Side-chain requirements for a minibinder against a Microbacterium SIP domain

The target was a SIP domain-containing protein from an unclassified Microbacterium, possibly represented here by a single domain.

Target sequence: MDVAGDSFIEPDWDTLTGAVLLAGDANDVPAMVAIAERVPEGTHVTMLIESFATIQRHRVRVPEHVAVTWLIRDRQPCDPSPCAIRGRGERLAVGVYAWCAEWACDAAVHCTVWLGPRTSPHIVRMAQAQLRPA

Its binding site comprised a helical face from Glu90 to Cys105, neighbouring strands including Ala67 to Leu71, and loops carrying Arg75 and Arg86. The starting design was an 80-residue minibinder that approached this site through four strands and a loop.

Starting sequence: GEFKMKVLIIKVDGKKIRVYLMIYESEDRVDADIFMPSKRKGQFLIVEYISGKNDKELEKRIFDFLKGKYKNKKIEIKLQ

All structures and binding changes were computed, not measured, and reflect a prediction of each variant's interface. Every candidate was made from, and compared with, the best design so far, termed the working design. All substitutions were in the binder.

With p.Tyr20Leu, the predicted association with the target deteriorated sharply. Tyr20, on the binder's second strand, had lain against target Tyr97, Ala98, Ala101 and Glu102, hydrogen bonding to the last. The candidate could not be placed reliably, perhaps because leucine has neither the broad ring nor the hydroxyl.

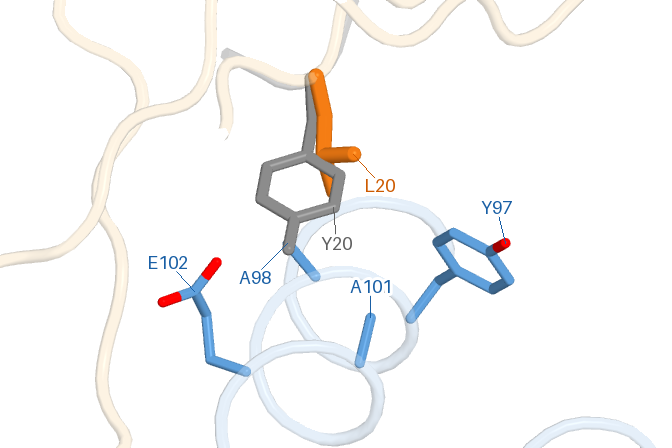
The p.Tyr20Leu variant laid onto the earlier pose near target Tyr97, Ala98, Ala101 and Glu102, with the old side chain gray, the new one orange and target residues blue. Dashes in these pictures mark polar contacts in a single prediction; the text follows the consensus of the predictions, so the two can differ.

Predicted affinity for p.Tyr20Met + p.Phe44Leu was severely compromised. Besides the Tyr20 ring, this pair removed a loop phenylalanine that had touched target Thr46, Trp99, Glu102 and Trp103. No dependable complex emerged, and the effects of the two substitutions could not be separated.

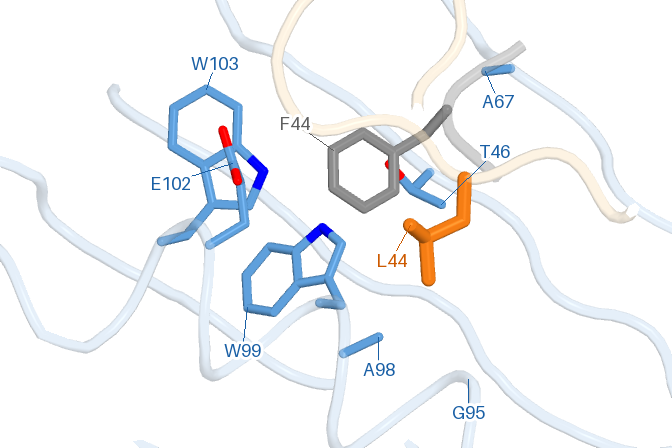
The p.Phe44Leu substitution with target Thr46, Trp99, Glu102 and Trp103.

When it came to p.Leu45His, modelled binding became much worse. Leu45, in the binder's loop, had rested on target Gly95 while its backbone hydrogen bonded to Thr69. The new pose was uncertain, but a polar imidazole may have suited this snug position poorly.

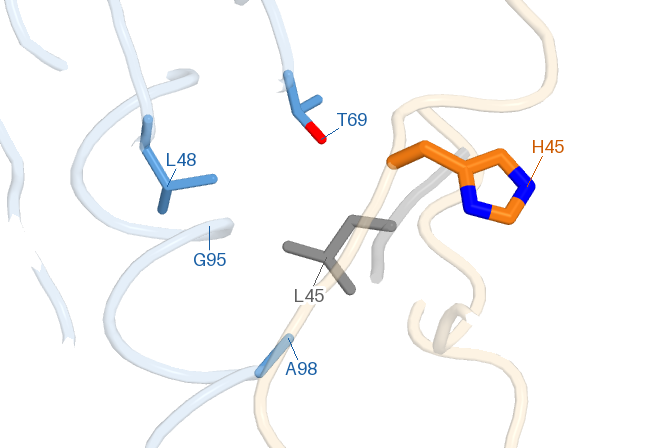
The p.Leu45His variant laid onto the earlier pose near target Leu48, Thr69, Gly95 and Ala98.

Candidate p.Phe35Met was predicted to bind far more loosely than the working design. On the third strand, Phe35 had covered target Arg91 and Val94, whereas methionine touched Val94 and Gly95. New hydrogen bonds from the binder's loop did not compensate, suggesting that a flat ring against Arg91 was valuable.

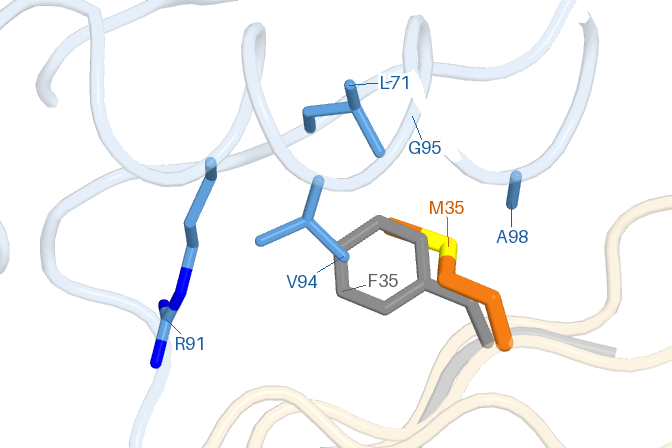
The p.Phe35Met substitution with target Arg91, Val94 and Gly95.

The p.Phe3Lys variant showed better predicted binding and became the working design. On the first strand, phenylalanine's contact with target Val94 gave way to a salt bridge between lysine and Glu90. Charge pairing was probably more useful here, since binder Met5, Met22 and Phe35 already covered Val94.

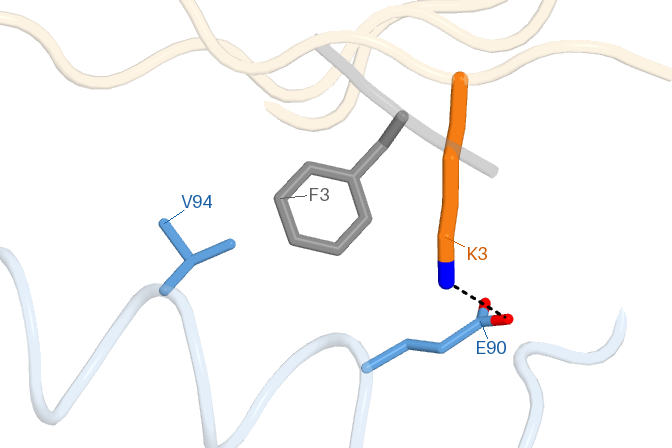
The p.Phe3Lys substitution with target Glu90 and Val94.

With p.Met22Leu, the modelled association weakened. Met22, on the second strand, had touched target Val94; leucine kept that contact and added Glu90, while binder Tyr49 lost Ala84. These changes did not clearly explain the decline, although a branched side chain may have fitted less easily.

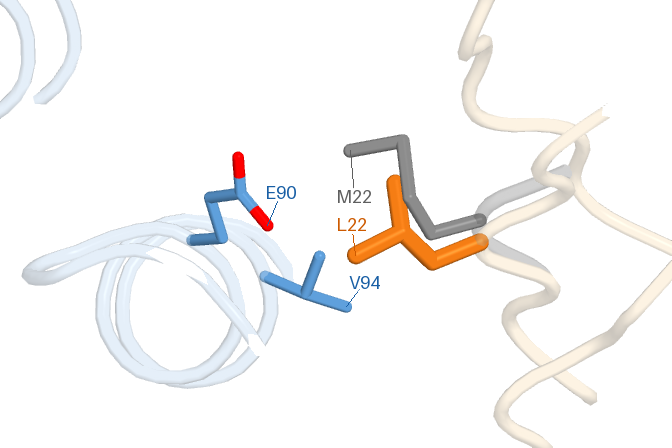
The p.Met22Leu substitution with target Glu90 and Val94.

Expected affinity for p.Asp33Gln fell steeply. Asp33, on the third strand, had formed salt bridges with target Arg86 and Arg91. Neutral glutamine cannot balance these positive charges, which plausibly explained why no reliable pose was found.

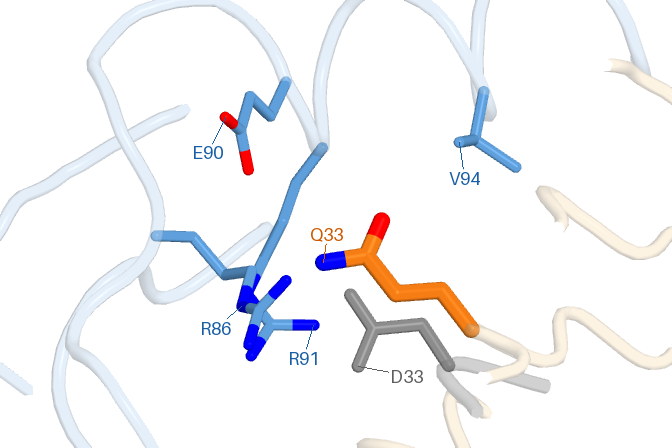
The p.Asp33Gln substitution with target Arg86 and Arg91.

As for p.Phe35Tyr + p.Tyr49Pro, predicted binding improved, and both substitutions entered the working design. Tyr35 preserved the ring's packing on target Arg91 and Val94 and added a hydrogen bond to Arg91. On the fourth strand, Tyr49 had contacted Arg75, Ala84 and Arg86; proline lay against Arg75 and Cys83 and, lacking an amide hydrogen, gave up the backbone bond to Arg75. Binder Arg18 and Tyr20 also lost their polar links to Glu102. Neither substitution could be credited alone.

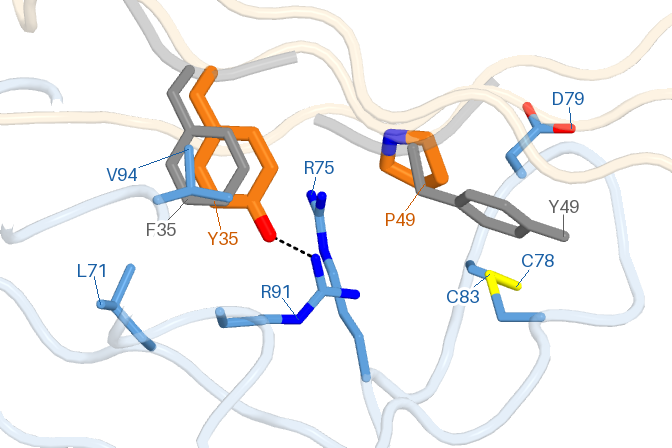
The p.Phe35Tyr + p.Tyr49Pro substitutions with target Arg75, Cys83, Arg91 and Val94.

Candidate p.Gln43Gly was computed to bind more loosely than the working design. Gln43, in the loop, had only grazed target Ala67, Val68 and Thr69. Glycine still brushed Ala67 and Thr69, but backbone hydrogen bonds from binder Gly42 to Val68 and Leu45 to Thr69 disappeared, possibly through greater loop flexibility.

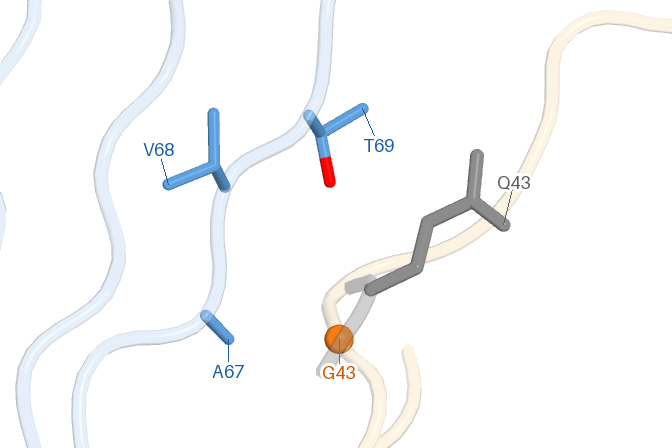
The p.Gln43Gly substitution with target Ala67, Val68 and Thr69.

The p.Gln43Ser variant showed poorer predicted binding. Serine kept glutamine's faint contacts, and binder Pro49 lost touch with target Arg75. The contacts explained little, but the two results together suggested that the longer glutamine helped shape the loop.

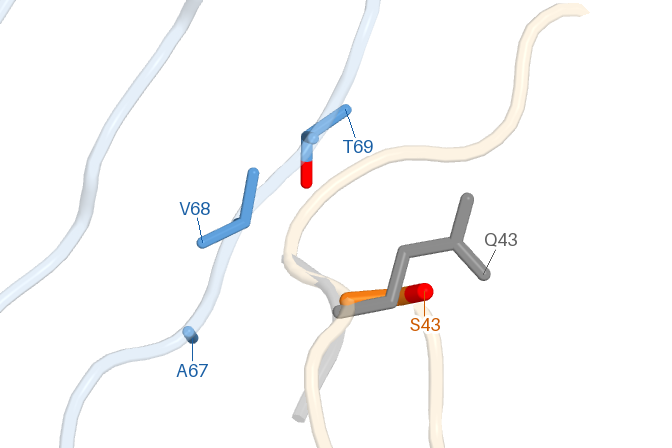
The p.Gln43Ser substitution with target Ala67, Val68 and Thr69.

With p.Asp33Tyr, the computed association deteriorated greatly. Tyrosine lay against target Arg86 and Arg91 and hydrogen bonded to Arg86, but the salt bridges were gone, as was the backbone bond from binder Val47 to Arg75. As with glutamine, a neutral residue seemed unable to replace the negative charge.

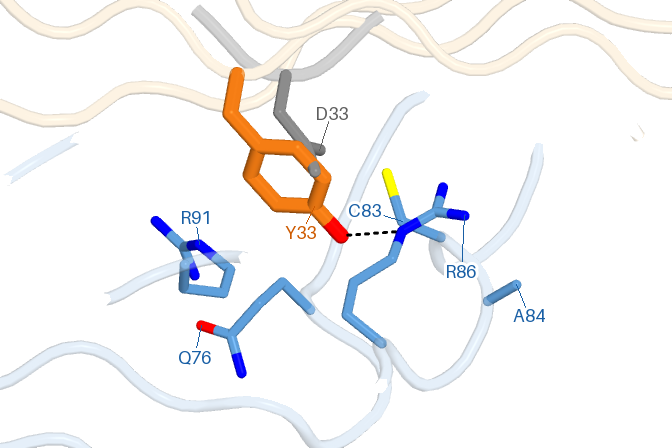
The p.Asp33Tyr substitution with target Arg86 and Arg91.

Predicted affinity for p.Tyr35Pro was heavily compromised. The ring that had covered target Arg91 and Val94 was removed, along with its hydrogen bond, and no trustworthy pose resulted. Proline may also have disrupted the binder's third strand.

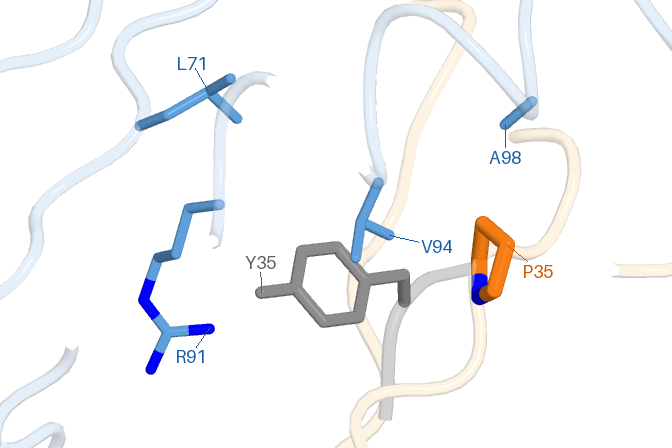
The p.Tyr35Pro substitution with target Arg91 and Val94.

When p.Met22Leu was applied to the updated working design, modelled binding became much worse. Leucine still touched target Val94, but binder Tyr35 lost its hydrogen bond to Arg91 and Pro49 left Cys83. Methionine was thus preferred in both backgrounds, perhaps because its flexible chain accommodated its neighbours.

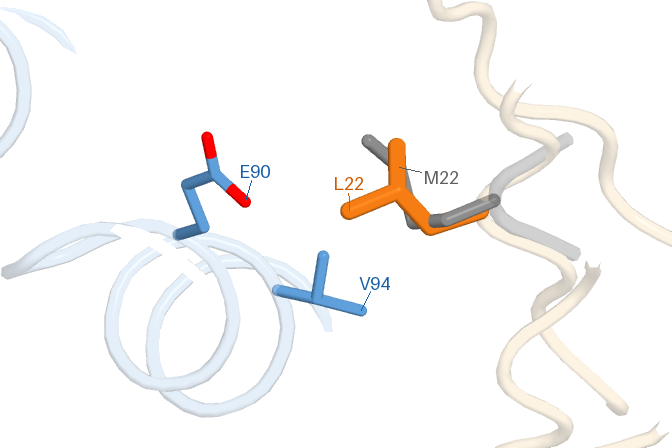
The p.Met22Leu substitution with target Glu90 and Val94.

Candidate p.Arg29Gln + p.Glu48Ala was predicted to bind far more loosely than the working design. Third-strand position 29 exchanged a hydrogen bond to the target's Pro82 backbone for one to Ser81. On the fourth strand, alanine abolished the Glu48 salt bridge with Arg75, and binder Val47 and Pro49 also lost that arginine. Detachment from Arg75 was a plausible cause, although neither substitution was tested alone.

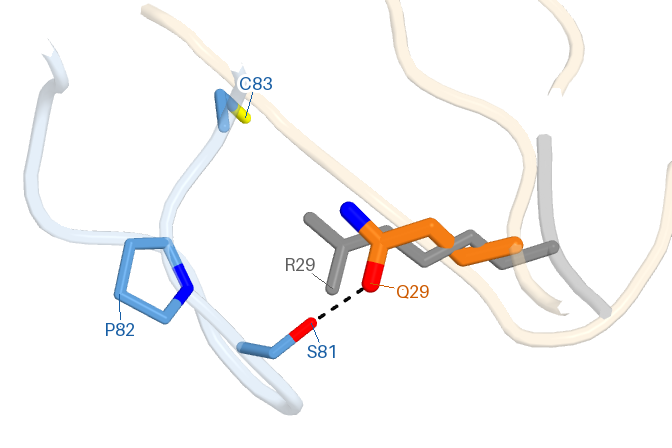
The p.Arg29Gln substitution with target Ser81, Pro82 and Cys83.

The p.Phe44Lys variant showed better predicted binding and was carried forward. In the working design, Phe44 had packed against target Thr46, Ala98 and Trp99, with a backbone hydrogen bond to Thr69; lysine lay against Val68 instead, and the pose shifted. Binder Arg18 and Tyr20 regained their links to Glu102, while Tyr24 and Tyr35 lost hydrogen bonds to Glu90 and Arg91, respectively. The benefit may have come from this repositioning more than from lysine's own contact.

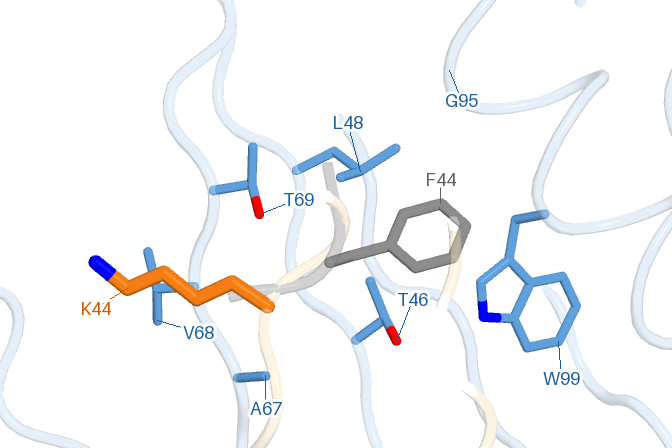
The p.Phe44Lys substitution with target Thr46, Val68, Thr69 and Trp99.

With p.Lys39Thr + p.Val47Gln, the predicted association weakened drastically. Lys39, in the loop, had reached target Glu102 and Trp103 and formed a salt bridge with Asp106, whereas the short, neutral threonine made no lasting contact. Gln47 still touched Leu71 but lacked valine's backbone bond to Arg75. Binder Arg18 and Tyr20 also lost their polar links to Glu102. Either substitution could have been responsible.

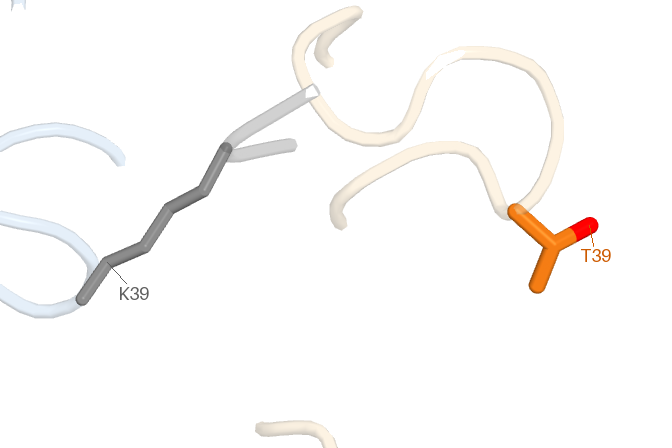
The p.Lys39Thr substitution, with the old binder laid onto the new pose and no target residue close enough to draw.

The best design overall carried p.Phe3Lys + p.Phe35Tyr + p.Phe44Lys + p.Tyr49Pro. Its interface was modelled with confidence, and it was predicted to bind far better than the starting design.

Final sequence: GEKKMKVLIIKVDGKKIRVYLMIYESEDRVDADIYMPSKRKGQKLIVEPISGKNDKELEKRIFDFLKGKYKNKKIEIKLQ

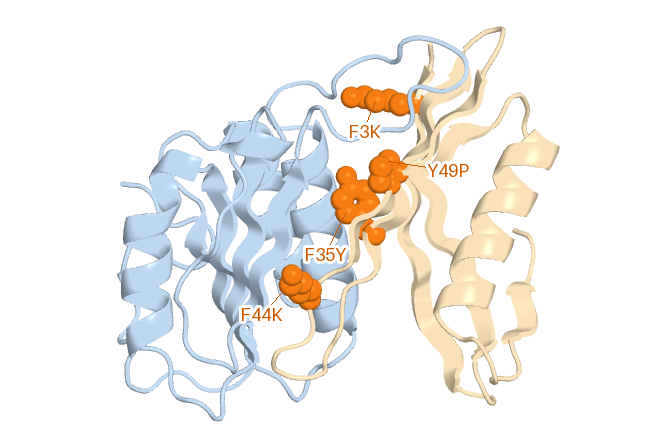
The whole final complex, with the target pale blue, the binder pale orange and side chains that differ from the start as orange spheres.

Overall, the predictions favored aromatic and hydrophobic cover on the target's helix, flanked by complementary charges. The cover came from binder Tyr20 over Tyr97, Ala98 and Ala101, an aromatic ring at position 35 over Arg91 and Val94, and Met22 on Val94. The clearest charge preferences were for Asp33 facing Arg86 and Arg91, and Lys3 facing Glu90. The best design also paired Arg18 with Glu102, Lys39 with Asp106 and Glu48 with Arg75, and bonded the Val47 backbone to Arg75, although none of these was tested in isolation. In the loop, the predictions favored Gln43, Lys44 and Leu45, while Pro49 was supported only alongside Tyr35. They argued against removing the ring at 20 or 35, neutralizing 33, placing leucine at 22, shortening 43 or introducing histidine at 45.